# Antibody substitutions against ribosomal protein uL23

The target is large ribosomal subunit protein uL23 from Bacteria candidate phyla.

Target sequence (residues unprefixed): MDYSHVLLSPVVTEKTTSQQAAHKYTFFVHLNANKIEVRKAVEKMYGVAVKAVNFILVLKKVRVVGRGRSITKRPARRKAVVTIDAKQLIDFNKFSKK

Starting Fv (heavy chain H:, light chain L:, each numbered sequentially): VH: QVQLVQSGAEVKKPGASVKVSCKASGYDFDFVYMHWVRQAPGQGLEWMGRINPGYGDTKYAPRLQDRVTMTRDTSTSTVYMELSSLRSEDTAVYYCASGWYYLLYWGQGTTVTVSS VL: DVVMTQSPLSLPVTLGQPASISCKSSQSLVDDDGYTLLNWFQQRPGQSPRRLIYQISRRDPGVPDRFSGSGSGTDFTLKISRVEAEDVGVYYCLQAFGDYQLFGQGTRLEIK

Predicted structure:
Amino acid sequence: MDYSHVLLSPVVTEKTTSQQAAHKYTFFVHLNANKIEVRKAVEKMYGVAVKAVNFILVLKKVRVVGRGRSITKRPARRKAVVTIDAKQLIDFNKFSKK
Amino acid sequence: QVQLVQSGAEVKKPGASVKVSCKASGYDFDFVYMHWVRQAPGQGLEWMGRINPGYGDTKYAPRLQDRVTMTRDTSTSTVYMELSSLRSEDTAVYYCASGWYYLLYWGQGTTVTVSS
Amino acid sequence: DVVMTQSPLSLPVTLGQPASISCKSSQSLVDDDGYTLLNWFQQRPGQSPRRLIYQISRRDPGVPDRFSGSGSGTDFTLKISRVEAEDVGVYYCLQAFGDYQLFGQGTRLEIK
């Protein structure tokens, strides 16, 4: 899986921004992405050493439409929390090729 | 913090073999390539090859592939580079360096001297 | 085989003057993802190599602004806008391509 299919977008919230002090950066990633693919993509894109990758599943969001039926309002997504070397940083403004 | 700590200096005779170790700490050893690069005195850097410590697969520089062997011990987070049939031109500083696409962290270097 | 060729191999420079180092590859090194993983390393006397620049032009943290990289295709350049005494050493271009790490021969920068 090439990098354009592994990293989908940065996740920028108050929580994820505060985690940057701990050298942690969060991305939405392809559901089928594995830790090696995420490490490779982040290293290639930003030139940084990846120390750890931890996945978070973001459950799909559904809306009930009646008679016990539901539709998917938002599909399931996957986040990767990427820990990098303390002497390095990732600038999300340099998220490119998407 | 990431560290790559290499074994000590070695003096060898022509025709012998040398095995240099590189112990990694501070990152997930199994998930990043380890490369070996050498530098003869007064000369440039030469890439020797790399190992994937997770699966053990290797790729060697064509000039060295008949003489170099790289292995790892995942229980000690250590890679090894063995160079056989040593010649005087193998006298060099040998570095380990970790990274998939880049050489991100470097060991301190191991001096190997080949002399009769 | 891909060959990385640097010029000049020896570069005497007057303090405060600019320096320019060329690196050429024998073929284009743009990978399937559209990246050119061309790096510049500095090796000071008696020290391990240190990366200055990755992806042609991106400086590592702590690398002074006087260092810049440029180029595309097969032709790449490292420039030092104003050489300082601490810049003495050997500079290497390095291309990551596939599984391989492909070094140039090095350029020795000296103060004349």
């Amino acid at each position: 899986m090439d990098y354009s299919h592994v990293l989908l977008s940065p996740v920028v919230t108050e929580k994820t921004t505060s985690q940057q002090a701990a050298h942690k950066y969060t991305f939405f990633v392809h559901l089928n992405a594995n830790k090696i693919e995420v490490r490779k993509a982040v290293e290639k894109m930003y030139g940084v050493a990846v120390k750890a990758v931890n996945f978070i599943l973001v459950l799909k969001k559904v809306r009930v439409v009646g008679r016990g039926r539901s539709i998917t309002k938002r599909p399931a997504r996957r986040k990767a929390v990427v820990t990098i070397d303390a002497k390095q940083l990732i600038d999300f403004n340099k998220f490119s090729k998407k | 913090q990431v560290q790559l700590v290499q074994s000590g200096a070695e003096v060898k005779k022509p025709g012998a073999s040398v095995k240099v170790s590189c112990k990694a700490s501070g990152y997930d050893f199994d998930f990043v390539y380890m490369h070996w690069v050498r530098q003869a005195p007064g000369q440039g850097l030469e890439w020797m090859g790399r190992i994937n410590p997770g699966y053990g697969d290797t790729k060697y520089a064509p000039r060295l592939q008949d003489r170099v062997t790289m292995t790892r011990d995942t229980s000690t987070s250590t890679v090894y580079m063995e160079l056989s049939s040593l010649r005087s031109e193998d006298t060099a500083v040998y570095y380990c360096a970790s990274g998939w696409y880049y050489l991100l962290y470097w060991g301190q270097g191991t001096t190997v001297t080949v002399s009769s | 085989d891909v060959v990385m060729t640097q010029s000049p191999l020896s570069l005497p420079v007057t303090l405060g003057q600019p320096a320019s180092i060329s690196c050429k590859s024998s073929q284009s090194l743009v990978d399937d993802d559209g990246y050119t993983l061309l790096n510049w390393f500095q090796q000071r006397p008696g020290q391990s190599p240190r990366r200055l620049i990755y992806q042609i032009s991106r400086r590592d943290p702590g690398v002074p602004d006087r260092f810049s990289g440029s180029g595309s295709g097969t032709d790449f350049t490292l420039k030092i806008s104003r050489v300082e005494a601490e810049d003495v050493g050997v500079y290497y271009c390095l291309q990551a391509f596939g599984d391989y790490q492909l070094f140039g021969q090095g350029t020795r920068l000296e103060i004349k």

All structures and binding effects here are computed predictions, not experimental measurements.

## Both chains along the central helix

What does H:D28L do to the starting design, where this CDR-H1 aspartate forms a salt bridge with the target's R39?

Result: The variant is predicted to bind much more weakly, with no reliable pose. Leucine cannot pair with arginine's charge, which probably explains the loss.

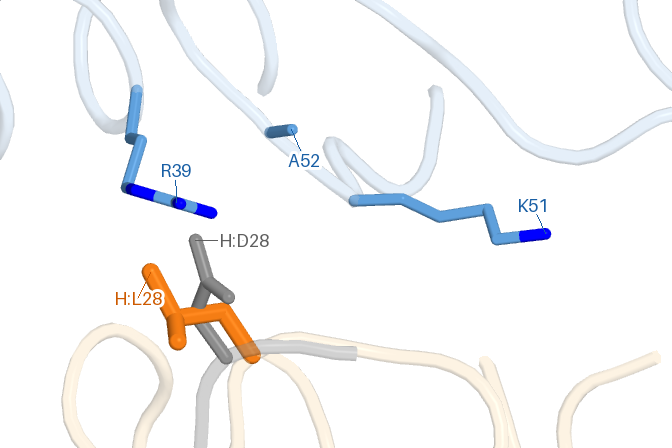
H:D28L on the earlier pose near R39 and K51, with the old side chain gray, the new one orange and target residues blue. The close-ups each come from a single predicted structure, whose polar contacts are dashed; the description keeps to bonds found in a majority of the models.

In CDR-L1, H:D28's partner chain rests L:L37 against K44. How does L:L37Q fare?

Result: Predicted binding is much weaker, and the model finds no convincing placement. Polar glutamine may be a poor match for the hydrocarbon stem of lysine.

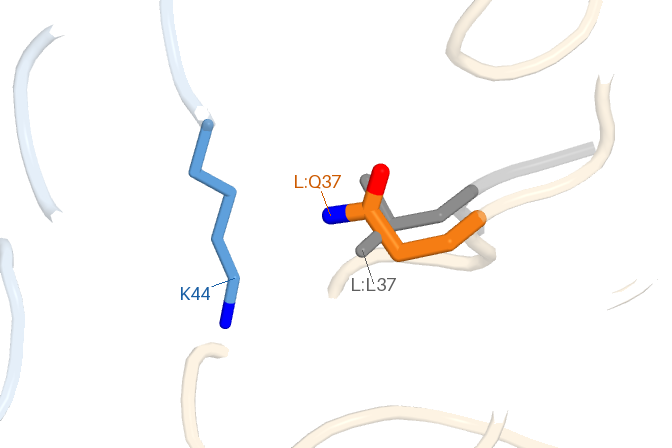
L:L37Q beside K44, overlaid on the earlier pose.

H:F31 packs against I36 and R39, while H:G99 in CDR-H3 grazes E43. What follows from H:F31N/H:G99N?

Result: This pair is predicted to bind much more weakly and has no dependable pose. Adding a side chain at H:99 might crowd the loop, but the two effects cannot be separated.

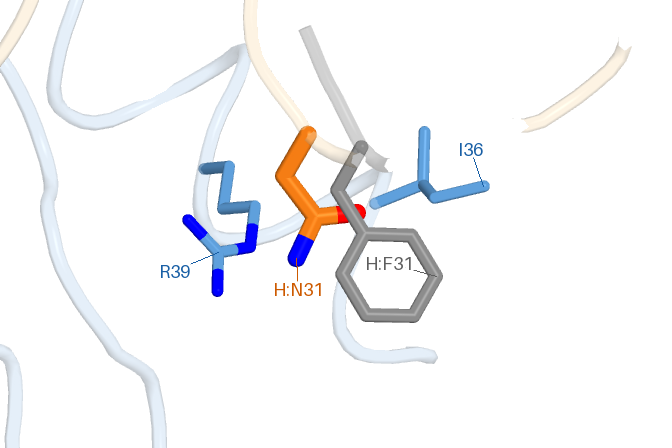
H:F31N near I36 and R39, on the earlier pose.

What about H:D28I/L:Y54R, which replaces the partner of R39 and a framework tyrosine that packs on Y46 and G47 and hydrogen-bonds to the Y46 backbone?

Result: The complex becomes uncertain, and the variant is predicted to bind much more weakly. Losing the H:D28 charge could be enough, judging by H:D28L, so the arginine's part is unknown.

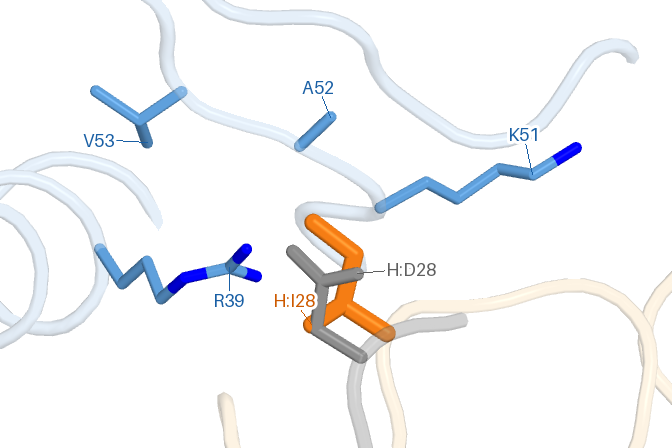
H:D28I near R39 and K51, on the earlier pose.

H:G26 only brushes K51, and H:F31 lies against I36 and R39. What does H:G26I/H:F31D do?

Result: It is predicted to bind more tightly and becomes the running best. H:D31 forms a salt bridge with K35 and still packs on R39, while H:I26 makes no lasting contact. An acid plausibly suits this basic patch, though neither substitution is tested alone.

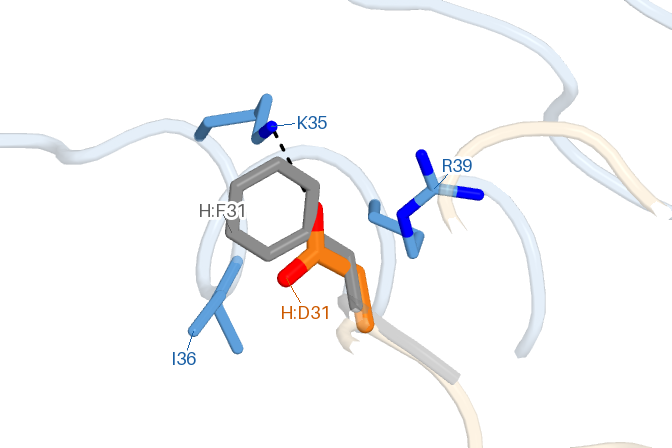
H:F31D with K35, I36 and R39.

## The helix end and the neighboring loops

L:Y35 packs on K44 and M45, and L:Q55 in CDR-L2 hydrogen-bonds to their backbone. How does L:Y35W/L:Q55P compare with the running best?

Result: Much weaker binding is predicted, without a trustworthy pose. Proline cannot donate glutamine's hydrogen bonds and tryptophan needs more room; either could be responsible.

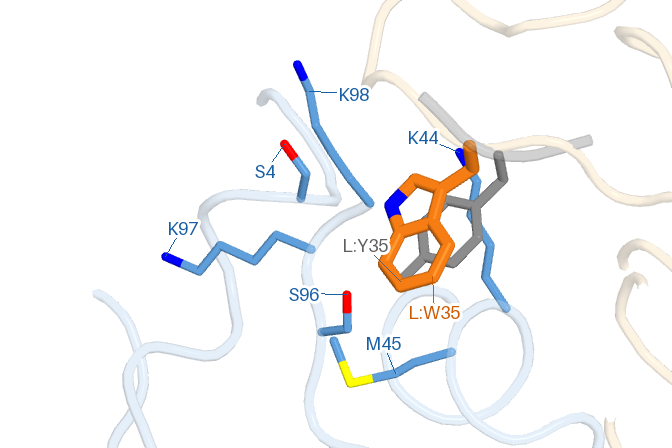
L:Y35W near K44, M45 and K98.

H:Y105 in CDR-H3 packs on A49 and hydrogen-bonds to D85. What happens with H:Y105E?

Result: The variant is predicted to bind more tightly and is carried forward. Glutamate keeps the A49 contact and forms a salt bridge with K51, apparently outweighing its closeness to the acidic D85. Elsewhere, L:D33 gains a backbone hydrogen bond with K98, and L:P61 meets the target's L89.

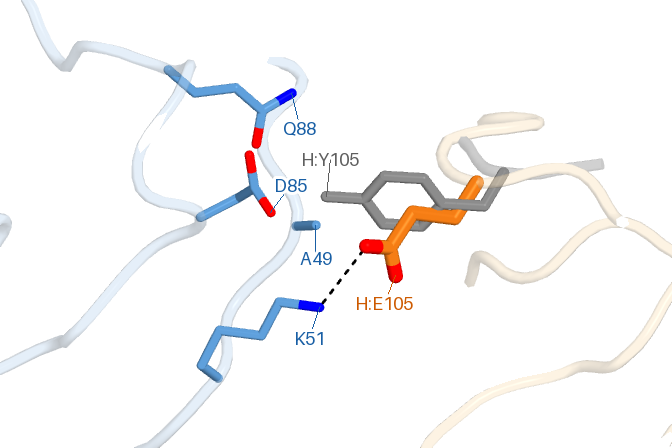
H:Y105E among A49, K51 and D85.

H:Y101 packs on K40 and K44, H:E105 pairs with K51, L:L37 touches K44, and L:Q55 bonds to the target backbone. What is the effect of H:Y101V/H:E105A/L:L37F/L:Q55E?

Result: No credible pose emerges, and the variant is predicted to bind much more weakly. It gives up an aromatic surface, a salt bridge and an amide donor together, so no single cause stands out.

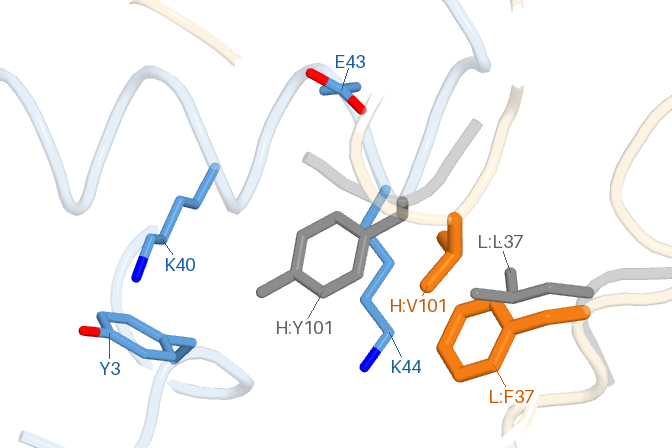
H:Y101V and L:L37F near K40, E43 and K44, on the earlier pose.

H:D31 now just packs on R39, H:V32 skims E43, and L:Y35 lies on K44 and M45. L:R58 in CDR-L2 touches K94 and hydrogen-bonds to the M45 backbone. How does H:D31F/H:V32P/L:Y35F/L:R58E perform?

Result: Predicted to bind more tightly, it takes over as the running best. L:E58 forms a salt bridge with K94, and L:F35 adds packing on Y3. H:F31 and H:P32 only graze the target. H:D30 now packs on I36 and R39, and L:Q55 bonds to K94, while L:P61 leaves L89. Replacing a positive charge beside a lysine with a negative one is an appealing explanation, but it is not isolated.

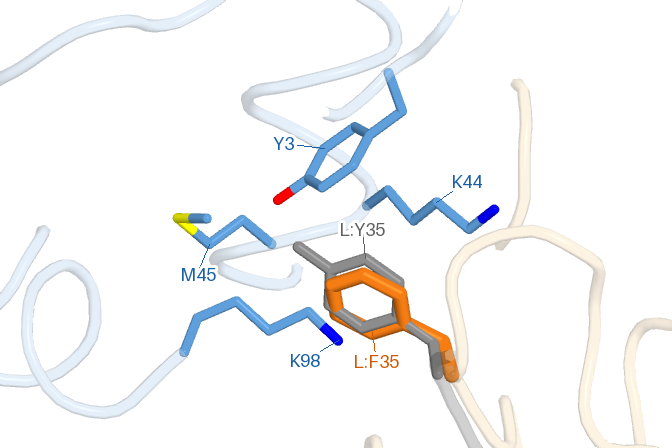
L:Y35F with Y3, K44 and M45.

## The periphery and the lysine contacts

H:D57 in CDR-H2 has no persistent contact with the target. What does H:D57E change?

Result: Predicted binding is about the same, and the running best stays. The longer acid also makes no steady contact, which likely explains the indifference, although the L:Q55 bond to K94 disappears.

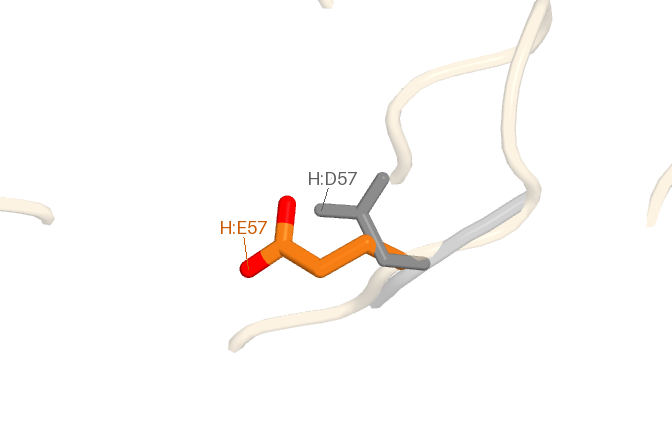
H:D57E, with no target residue close enough to draw.

Consider H:G99L/H:Y101V/H:E105R/L:F35L. The old residues respectively graze E43, pack on K40 and K44, pair with K51, and cover Y3, K44 and M45. What is the outcome?

Result: The variant is predicted to bind much more weakly, and its placement is unresolved. Shrinking both aromatics, filling the glycine position and putting arginine near K51 could each contribute.

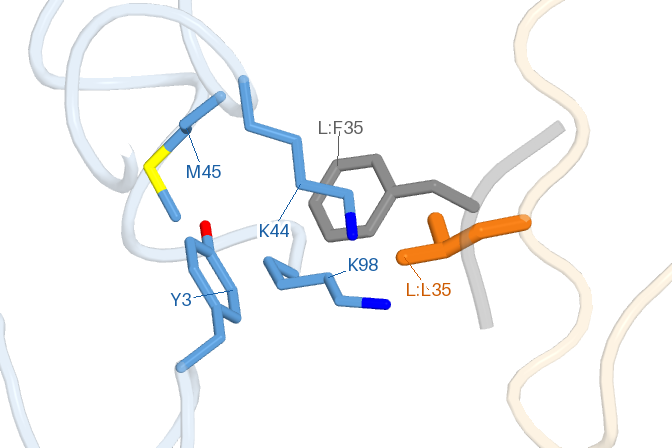
L:F35L near Y3, K44 and M45, on the earlier pose.

H:D30 packs on I36 and R39, H:F31 brushes R39, and H:E105 pairs with K51. L:D33, close to D2, pairs with K44 and contacts Y3 and K98. What does H:D30E/H:F31E/H:E105W/L:D33Y bring?

Result: Binding is predicted to be much weaker. H:E30 pairs with R39 while H:D28 loses that bridge, and H:E31 has no steady partner. H:W105 packs on A49 and D85, and L:Y33 spreads over Y3, K40, A41 and K44 with new hydrogen bonds. These contacts seemingly fail to make up for the lost bridges to K44 and K51.

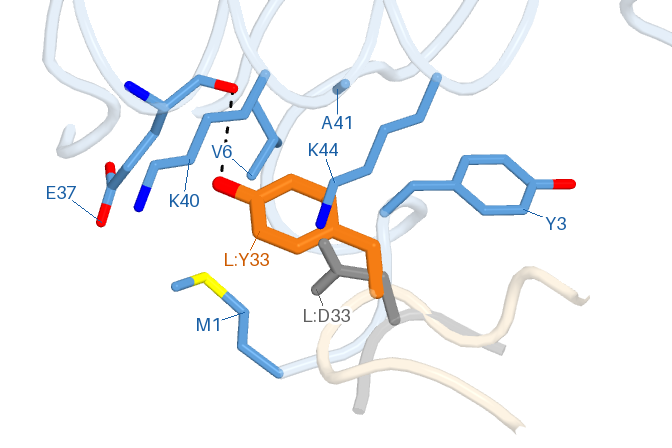
L:D33Y near Y3, K40 and K44, with the old binder laid onto the new pose.

L:L37 still rests on K44. What does L:L37F do alone?

Result: It is predicted to bind more weakly. Phenylalanine keeps the K44 contact and L:P61 regains L89, but H:W100 loses I36 and L:Q55 loses K94. The larger ring may nudge the interface out of alignment.

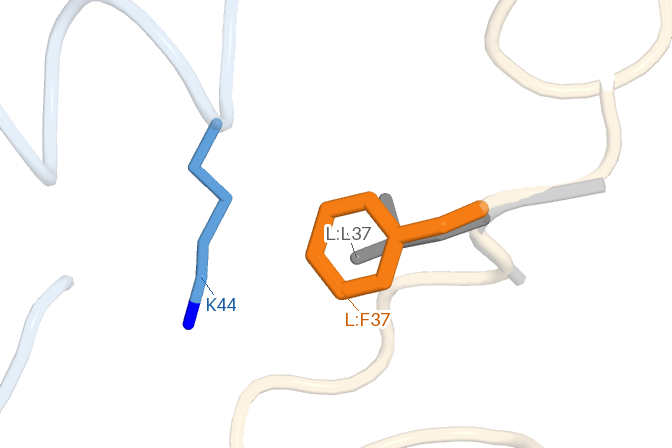
L:L37F beside K44.

And H:D57E/L:L37F, which changes both the non-contacting aspartate and the leucine on K44?

Result: This variant too is predicted to bind more weakly. L:F37 touches K44 and L:P61 gains Q88 and L89, but the H:D28 bridge to R39 and the H:W100 contact with I36 vanish. The single variants point to phenylalanine as the cause.

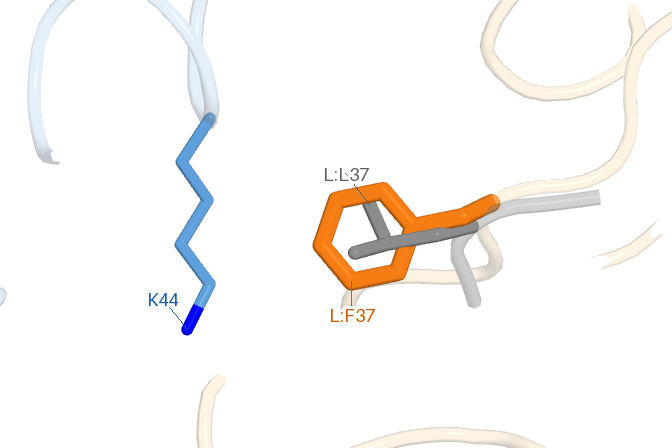
L:L37F of the double variant, next to K44.

## The CDR3 loops and their surroundings

H:Y101 lies on K40 and K44, H:E105 and L:D33 pair with K51 and K44, and L:P61 skims K87 and Q88. What comes of H:Y101F/H:E105T/L:D33L/L:P61T?

Result: The variant is predicted to bind much more weakly, in a shifted pose. H:F101 lands on P10, and the other new residues lack steady contacts. Removing acids that locate the antibody on the lysines may be what lets it move.

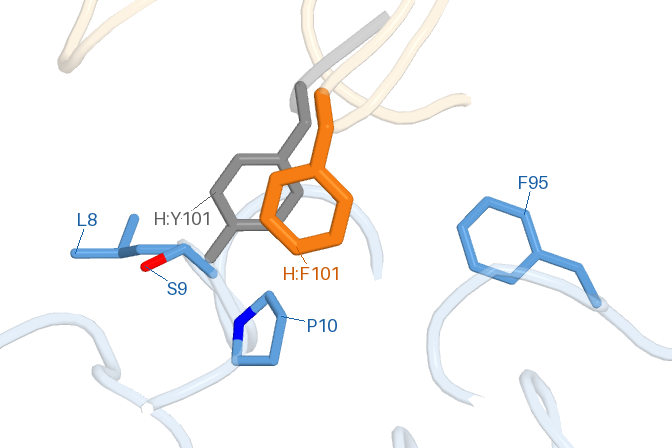
H:Y101F near L8, P10 and F95, with the old binder laid onto the new pose.

L:Y100 in CDR-L3 makes no regular target contact. How does L:Y100L fare?

Result: Predicted binding is essentially unchanged, and the substitution is not kept. Leucine makes no steady contact either, so this position seems to contribute little.

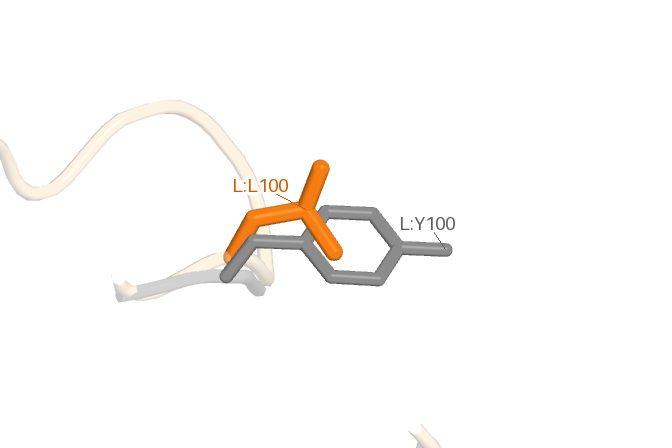
L:Y100L, with no target residue in drawing range.

H:Y102 packs on E43, K44 and G47 and hydrogen-bonds with E43 and the K44 backbone. What does H:Y102W do?

Result: Tryptophan is predicted to bind more weakly. It packs on the same residues, but its side-chain hydrogen bond goes to the E43 backbone instead. L:Q55 loses its bonds to K44, M45 and K94, suggesting that the bulkier ring disturbs the network at the helix end.

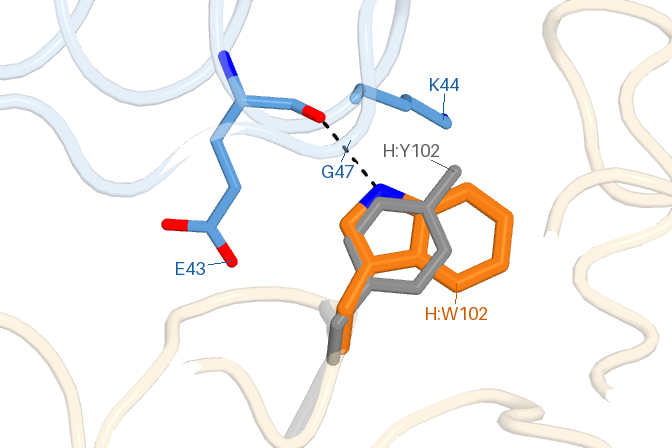
H:Y102W with E43, K44 and G47.

H:D30 and H:F31 sit by R39, while H:Y101 and H:Y102 together cover K40, E43, K44 and G47. What happens with H:D30N/H:F31W/H:Y101G/H:Y102D?

Result: Far weaker binding is predicted, with no settled pose. Stripping out both central rings and placing an acid near E43 are likely causes, though the CDR-H1 substitutions may contribute.

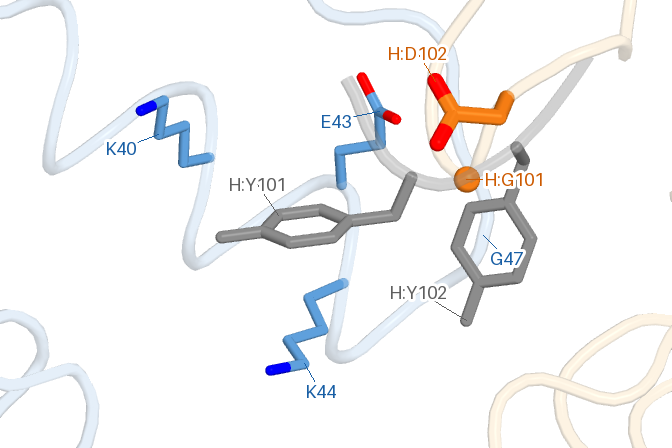
H:Y101G and H:Y102D near K40, E43, K44 and G47, on the earlier pose.

## What the target wants

The overall best carries H:G26I/H:V32P/H:Y105E/L:Y35F/L:R58E, with H:31 back to phenylalanine. It has a confidently modelled interface and is predicted to bind much more tightly than the start.

Final sequence: VH: QVQLVQSGAEVKKPGASVKVSCKASIYDFDFPYMHWVRQAPGQGLEWMGRINPGYGDTKYAPRLQDRVTMTRDTSTSTVYMELSSLRSEDTAVYYCASGWYYLLEWGQGTTVTVSS VL: DVVMTQSPLSLPVTLGQPASISCKSSQSLVDDDGFTLLNWFQQRPGQSPRRLIYQISERDPGVPDRFSGSGSGTDFTLKISRVEAEDVGVYYCLQAFGDYQLFGQGTRLEIK

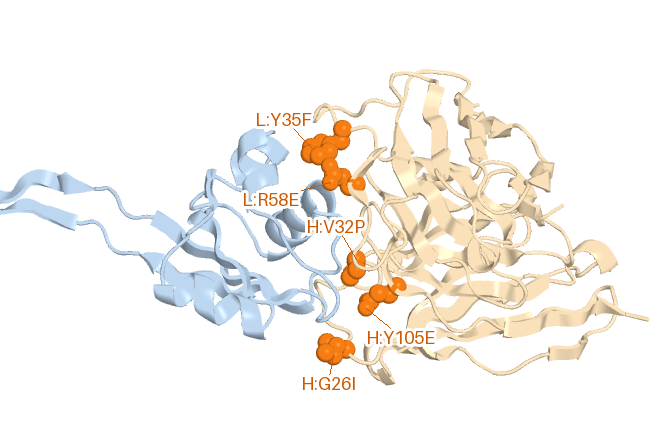
The final complex, with the target pale blue, the binder pale orange and side chains that differ from the start as orange spheres.

The predictions favor an aromatic core on the target's I36–Y46 helix. H:W100, H:Y101 and H:Y102 pack along it and hydrogen-bond to E43 through their backbone, with H:L104 reaching V48 and A49. On the light chain, L:F35 and L:L37 cover K44, while L:R51, L:Y54 and L:Q55 bond to the backbone at the helix end.

Around that core, they favor acids facing the target's basic residues: H:D28 at R39, H:E105 at K51, L:D31 and L:D33 at K44, and L:E58 at K94. Single substitutions support H:D28 and H:E105; the others rest on combined variants or modelled contacts. H:57 and L:100 tolerate the changes tried but gain nothing.

The predictions disfavor removing those paired acids, making L:L37 polar or aromatic, and enlarging H:Y102. Less directly, they warn against shrinking the central aromatics, adding bulk at H:G99 and losing the amide of L:Q55.